The target is a YCII-related domain-containing protein from Actinomycetes, possibly a single domain of it, and the binder is a nanobody. All structures and binding outcomes here are computational estimates, and none has been measured.

Target sequence: MANPTHVLVHRYTPGTGPQEGTTELDAEMRVWAELDAQLRKAGQLVEGWALSDATATFGNTGTAASSQVVFALHAVAVDSDEAAQQLAARMPHLDYGSTTVHPVMS

Starting nanobody, numbered sequentially along its chain: QVQLVESGGGLVQAGGSLRLSCTASGYLFPINSAAWYRQAPGKERELVAAIDSRGSTTYADSVKGRFTISRDNTKNTVSLQMDSLKPEDTAVYYCNALLIYPPHNIEFEFWGQGTQVTVSS

A model of the two together, with the target as the first chain:
């Protein structure tokens, strides 16, 4: 397994997103499966984590509020920032959430 | 589409060992919990071993002390180490996994295709 080059941080707005038993959810899960197959075939998926809600927050939270919470991370090995950005743009939750792209500092 | 891929079955003499493996593909998130089931000809499918998201395990009485379920979250793999095998362990073994999609905590249940284990006397 290659060392990761980028971490994608996935967030969503609580209370939004497709509901169980809907065609919207089926479509969303099909996209995740297609992405997984492509990343594994190319050797680009290093690791993934599904995360529960935060149980604690330390320090200053700043003045800008966000309604989005982190729900997952993916560590990937790709050839460029552009490749990581193109992958992030394909995530299926972007109309109710977000993904940020973080190059791993070397 | 999410797939569970089983491996490690085969023919073994009584008293021998086998290690079954089940790997989730087609889903970017780790397996939440998993289990192994088995079905012998003419019998109903029965639970053999289960492991939850915290690593807590459960075993059928008939396999306690002989089988060990384990997981490797980095490989998204669940394994069943089967020691001291007996002819009555002969069955098709199926992997079962629960995956949770965190938006709305949606649960998905998946089954593998099955792998044959045959224990000769």
């Amino acid at each position: 397994m290659a060392n990761p080059t980028h971490v994608l941080v996935h967030r969503y707005t609580p209370g939004t997103g497709p509901q169980e038993g809907t065609t919207e959810l089926d479509a969303e899960m099909r996209v995740w499966a297609e992405l997984d197959a492509q990343l594994r075939k190319a050797g680009q998926l290093v690791e993934g984590w599904a995360l529960s809600d935060a149980t604690a927050t330390f320090g200053n939270t700043g003045t800008a509020a966000s309604s989005q919470v982190v729900f997952a991370l993916h560590a990937v090995a790709v050839d460029s920032d552009e490749a990581a950005q193109q992958l992030a743009a394909r995530m299926p939750h972007l109309d109710y959430g977000s993904t940020t792209v973080h190059p791993v500092m070397s | 589409q999410v797939q569970l891929v089983e491996s490690g079955g085969g023919l073994v003499q009584a008293g021998g060992s086998l290690r079954l493996s089940c790997t989730a593909s087609g889903y970017l998130f780790p397996i939440n919990s998993a289990a192994w089931y088995r079905q012998a000809p003419g019998k109903e499918r029965e639970l053999v071993a289960a492991i939850d998201s915290r690593g807590s395990t459960t075993y059928a009485d008939s396999v306690k002390g002989r089988f060990t379920i384990s997981r490797d979250n980095t490989k998204n793999t669940v394994s069943l180490q089967m020691d001291s095998l007996k002819p009555e362990d002969t069955a098709v073994y199926y992997c079962n996994a629960l995956l949770i999609y965190p938006p709305h905590n949606i649960e998905f249940e998946f089954w593998g295709q099955g792998t044959q284990v045959t224990v000769s006397s």

The nanobody grips with two loops. In CDR1, Leu28 and Phe29 lie against target Trp32 and His74, while the backbone of Gly26 and Tyr27 hydrogen-bonds to target Asp36. In CDR3, Tyr101 rests on a target helix, Pro102 and Pro103 meet target Phe71, and His104 and Ile106 reach the target loop spanning Gly15 to Glu20. This design is the current lead at the outset, and all mutations are in the nanobody.

## Design 1: positions 26 and 103

Q: What do G26K and P103Y do together?

A: Predicted affinity is much lower. Gly26 bonds to target Asp36, and Pro103 sits against target Tyr12 and Phe71. Larger side chains may crowd these sites, but the variant has no reliable modelled pose to confirm it.

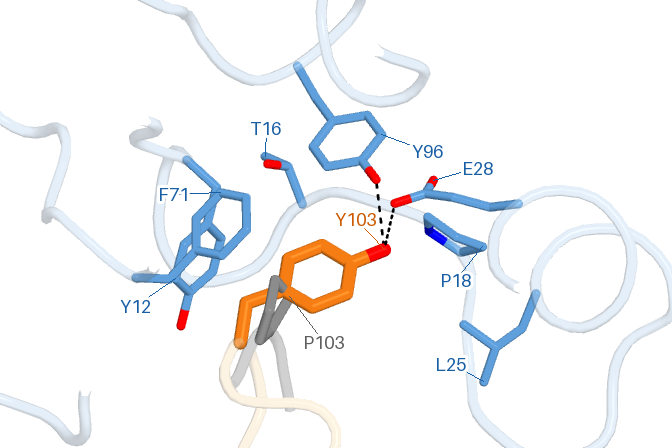
P103Y near target Tyr12 and Phe71, with the old side chain gray, the new one orange and target residues blue. The close-ups each come from a single predicted structure, whose polar contacts are dashed; a bond that most other predictions lack is treated as absent in the text.

## Design 2: position 106

Q: How does I106L fare?

A: It is expected to be a weaker binder. Leucine keeps isoleucine's contacts with target Glu20 and Leu25, and nanobody Val2 gains target Ala33. However, His104 loses hydrogen bonds to target Gly17 and Gln19, and Gly26 loses its bond to target Asp36, suggesting that the altered branching shifts the fit.

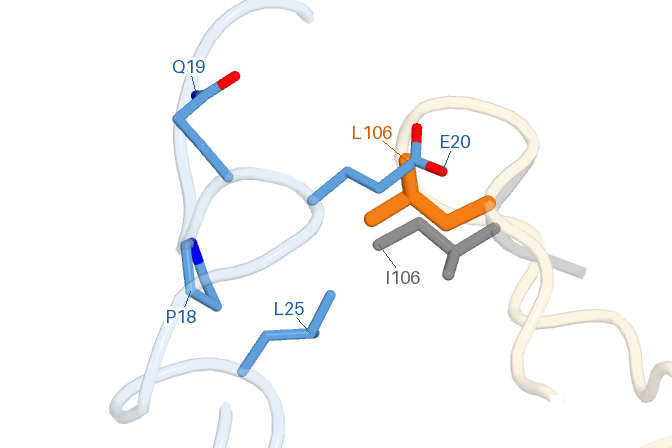
I106L beside target Glu20 and Leu25.

## Design 3: along CDR3

Q: What about I100Y, Y101F, N105D and I106L?

A: By the model, this design is far less likely to bind. Ile100 and Asn105 have no steady target contacts to lose, while Phe101 lacks the hydroxyl of a tyrosine that hydrogen-bonds to the target. The pose is uncertain, and no mutation can be singled out.

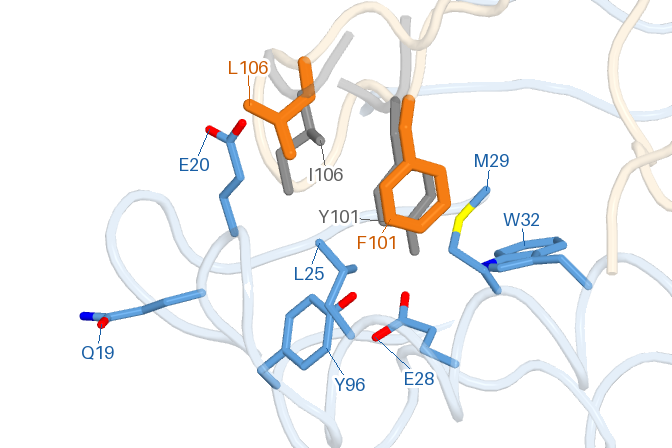
Y101F and I106L near target Leu25, Glu28 and Trp32.

## Design 4: across both loops

Q: What follows from G26A, Y101Q, P103T and I106V?

A: Predicted affinity is far lower, with no dependable pose. Glutamine removes the ring lying against target Met29 and Trp32, and threonine replaces a rigid proline beside target Phe71. Lost nonpolar contact is a plausible cause.

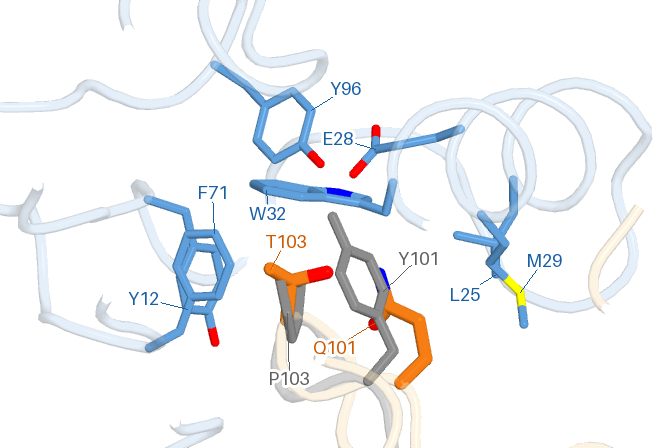
Y101Q and P103T among target Tyr12, Met29, Trp32 and Phe71.

## Design 5: positive charges

Q: How do G26R and Y101K perform?

A: A much weaker binder is expected. Target Asp36 and Glu28 offer opposite charges nearby, but lysine cannot reproduce Tyr101's flat face against target Met29 and Trp32. The model finds no convincing arrangement, so this remains an inference.

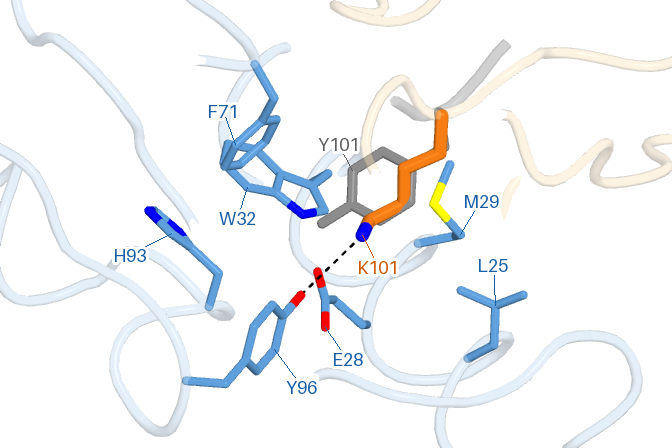
Y101K near target Glu28, Met29 and Trp32.

## Design 6: positions 30 and 106

Q: What happens with P30L and I106N?

A: Binding is much less likely, by the model. Pro30 touches target Gly48 and Trp49, and Ile106 touches target Leu25. The mutations may loosen CDR1 and cost nonpolar contact, though the pose is too uncertain to tell.

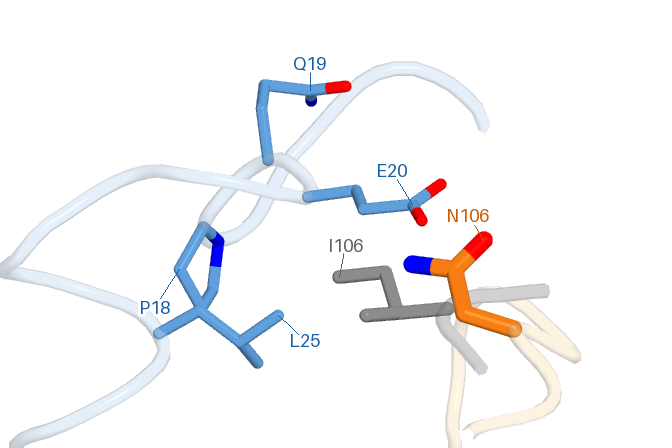
I106N beside target Glu20 and Leu25.

## Design 7: positions 28 and 102

Q: And L28Y with P102K?

A: Predicted affinity is lower, and the placement is unreliable. Leu28 nestles among target Trp32, Asp36, Leu45 and His74, where tyrosine may be too large. Lysine meanwhile replaces the proline touching target Phe71.

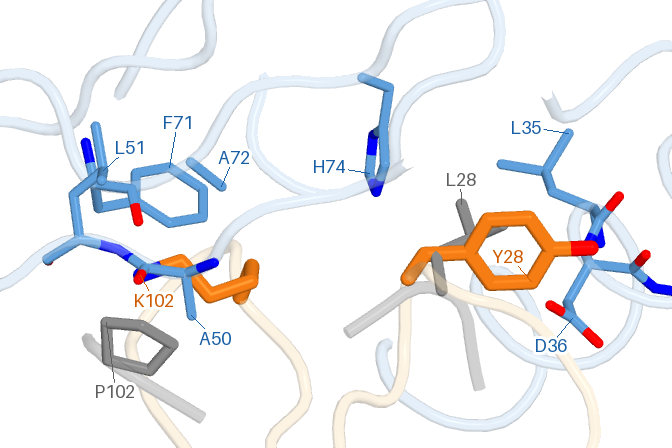
L28Y and P102K laid onto the earlier pose, near target Asp36, Phe71 and His74.

## Design 8: positions 26 and 28

Q: What comes of G26H and L28S?

A: The expected result is a far weaker binder, without a settled pose. Serine probably underfills Leu28's space beside target Trp32 and Leu45, although histidine's added bulk near target Asp36 could also contribute.

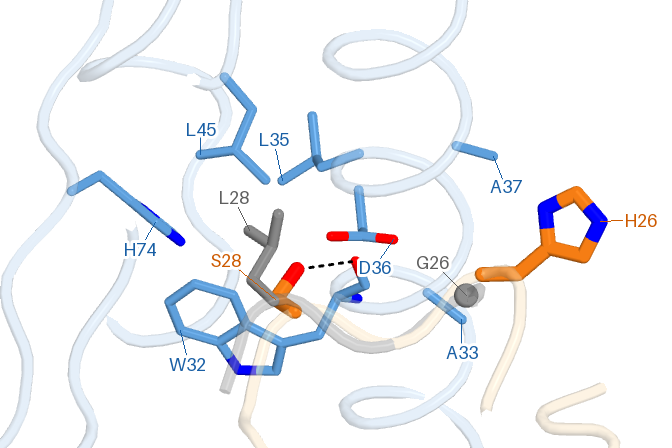
L28S and G26H near target Trp32, Asp36 and Leu45.

## Design 9: aromatics and position 106

Q: What is the effect of Y27A, F29P, I106G and F108Y?

A: The design is far less likely to bind, by the model. It gives up side chains touching target Met29, Trp32 and Leu25, and adds a hydroxyl to Phe108's nonpolar ring. With no trustworthy pose, their shares are unknown.

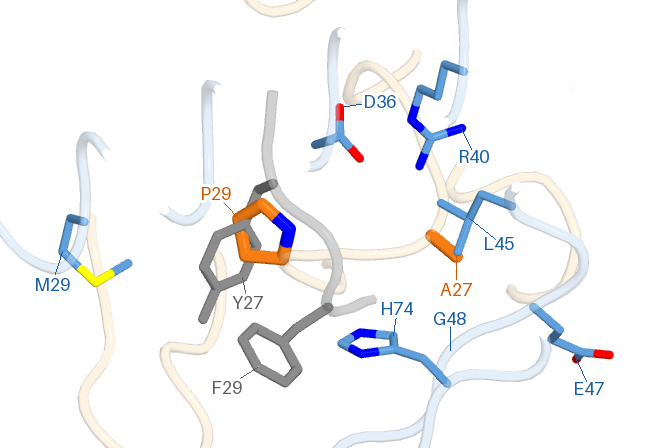
Y27A and F29P laid onto the earlier pose, near target Met29, Asp36 and His74.

## Design 10: ring swaps

Q: How does Y101F fare alongside H104Y?

A: Predicted affinity is lower, and the binding geometry is unresolved. Tyr101 hydrogen-bonds to target Glu28, Trp32 and Tyr96, and His104 to target Thr16, Gly17 and Gln19. Either swap could disturb those bonds.

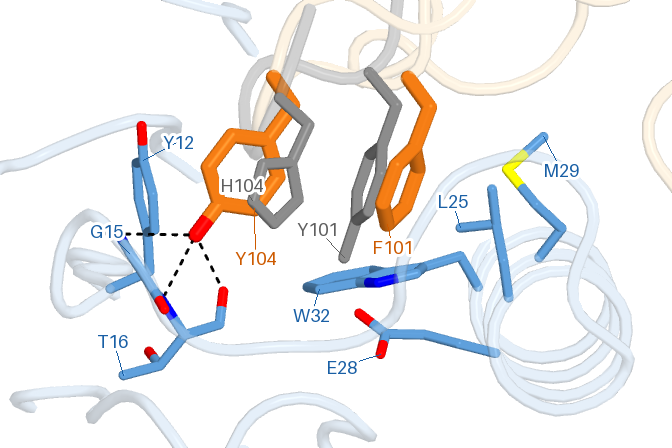
H104Y and Y101F near target Gly15, Thr16, Glu28 and Trp32.

## Design 11: CDR1 and position 103

Q: What do G26K, Y27N, L28Y and P103L give?

A: They give a much weaker binder, as predicted by the model, with no clear pose. The CDR1 stretch holding target Asp36 is rebuilt and the proline against target Tyr12 is gone, so several causes are possible.

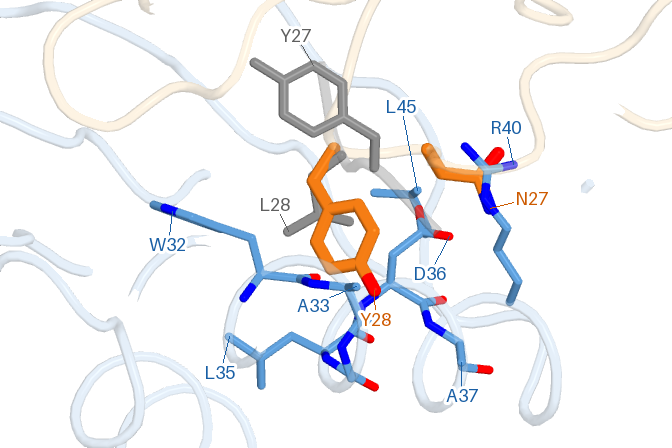
L28Y and Y27N laid onto the earlier pose, near target Trp32, Asp36 and Arg40.

## Design 12: positions 26, 99, 105 and 106

Q: What results from G26V, L99F, N105D and I106L?

A: Predicted affinity is higher, and this becomes the current lead. Val26 trades glycine's backbone bond for nonpolar contact with target Trp32 and Ala33. Nanobody Leu28 now bonds to target Asp36, and Tyr27 to target Glu47. Leu106 adds target Pro18, though His104 loses its earlier hydrogen bonds. Phe99 and Asp105 make no steady target contact. Since I106L alone lowers predicted affinity, the gain probably needs its companions, perhaps through the reseated CDR1.

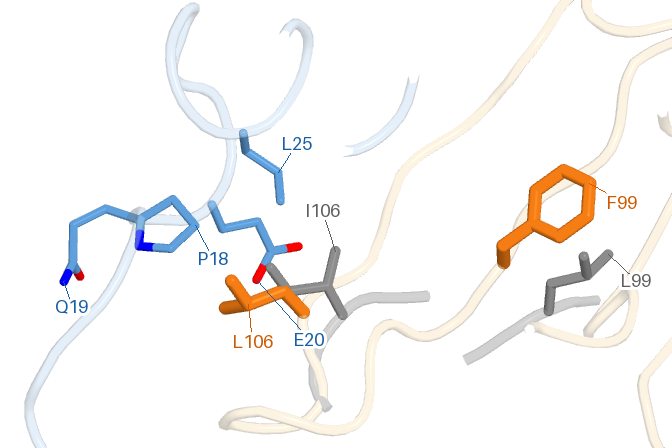
I106L and L99F, with target Pro18, Glu20 and Leu25.

## Design 13: position 101

Q: What does Y101F do alone on the current lead?

A: A stronger binder is expected, and the mutation is carried forward. The ring stays against target Met29, Trp32 and Phe71 while giving up hydrogen bonds to target Glu28, Trp32 and Tyr96. Leu106 also gains target Gln19. Those bonds may not repay the cost of burying a hydroxyl. The poorer predictions for designs 3 and 10 may therefore reflect their other mutations or different background.

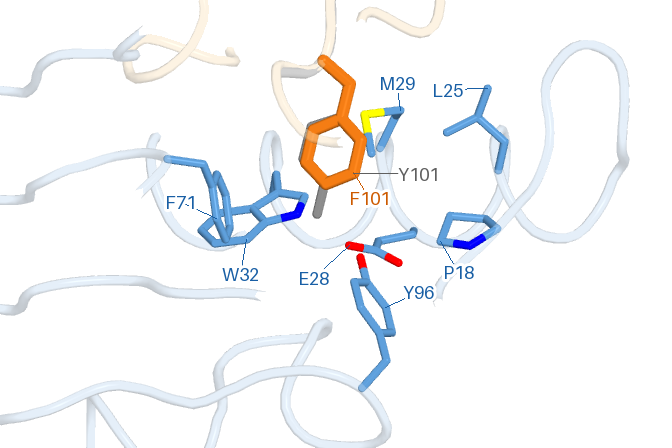
Y101F among target Glu28, Met29, Trp32 and Phe71.

## Design 14: positions 27 and 107

Q: How do Y27W and E107I compare?

A: Predicted affinity is much lower. Trp27 keeps the backbone bond to target Asp36 and contact with Arg40, but loses target Leu45, Gly48 and the hydrogen bond to Glu47. Ile107 removes a like-charge pairing with target Glu20, yet only grazes that residue. Phe101 also loses target Phe71. A poorly fitting tryptophan is a likely cause, though it is not tested alone.

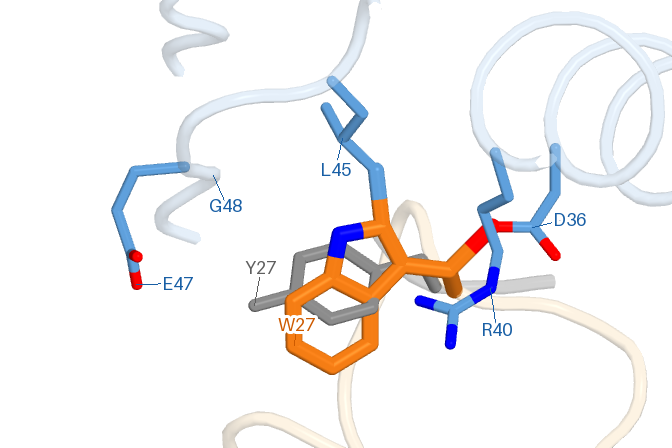
Y27W beside target Asp36, Arg40 and Glu47.

## Design 15: position 101 again

Q: What about F101L?

A: By the model, binding is far less likely, and no credible pose emerges. Leucine is nonpolar too, but smaller and not flat. The patch formed by target Met29, Trp32 and Phe71 seems to need an aromatic ring.

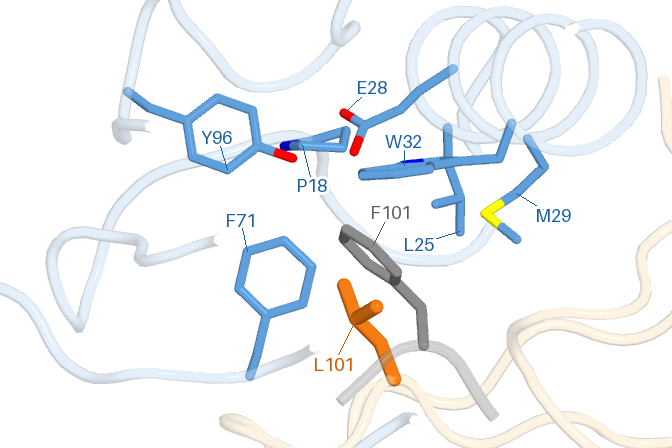
F101L near target Met29, Trp32 and Phe71.

## Design 16: positions 26 and 106

Q: What changes with V26L and L106K?

A: The design is expected to be a stronger binder and becomes the current lead. Leu26 keeps valine's contacts with target Trp32 and Ala33. Lys106 leaves target Gln19 and Leu25 but hydrogen-bonds to the backbone of Pro18, and its charge may suit neighbouring Glu20. Nanobody Lys75 and Glu107 gain hydrogen bonds to target Gly48 and Glu20 respectively, while Phe101 loses target Trp32. Neither mutation can claim sole credit.

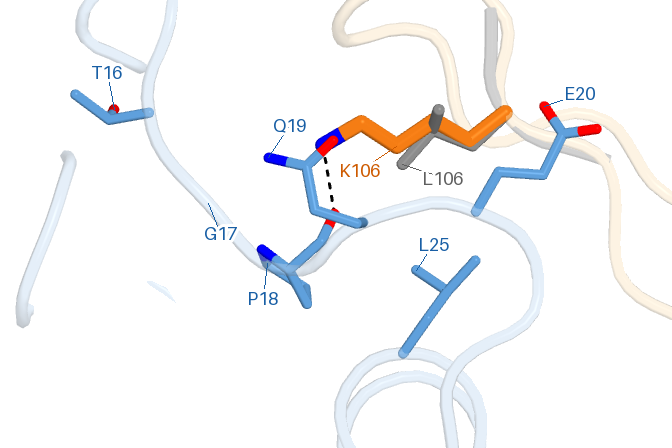
L106K beside target Pro18 and Glu20.

## What this target wants

Design 16 is the best overall, carrying G26L, L99F, Y101F, N105D and I106K. Its predicted affinity is far higher than the starting design's, and its interface is modelled with confidence.

Final sequence: QVQLVESGGGLVQAGGSLRLSCTASLYLFPINSAAWYRQAPGKERELVAAIDSRGSTTYADSVKGRFTISRDNTKNTVSLQMDSLKPEDTAVYYCNALFIFPPHDKEFEFWGQGTQVTVSS

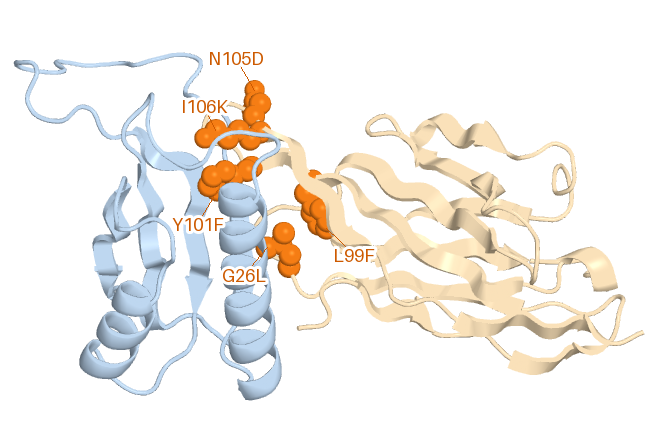
The final complex, with the target pale blue, the nanobody pale orange and side chains changed from the start as orange spheres.

In CDR1, the predictions favor a branched nonpolar residue at 26 against target Trp32 and Ala33, tyrosine at 27 reaching target Glu47, and Leu28 and Phe29 around target Trp32, with backbone bonds to target Asp36.

In CDR3, they favor phenylalanine at 101 against target Met29 and Phe71, the best-isolated preference. They also favor keeping Pro102, Pro103 and His104, and placing lysine at 106 beside target Pro18 and Glu20. Phe108 and Phe110 add nonpolar cover over target Met29.

The predictions argue against non-aromatic residues at 101. More tentatively, since these come only in combinations, they disfavor positive charge at 26, replacing Tyr27, resizing Leu28 and removing the CDR3 prolines.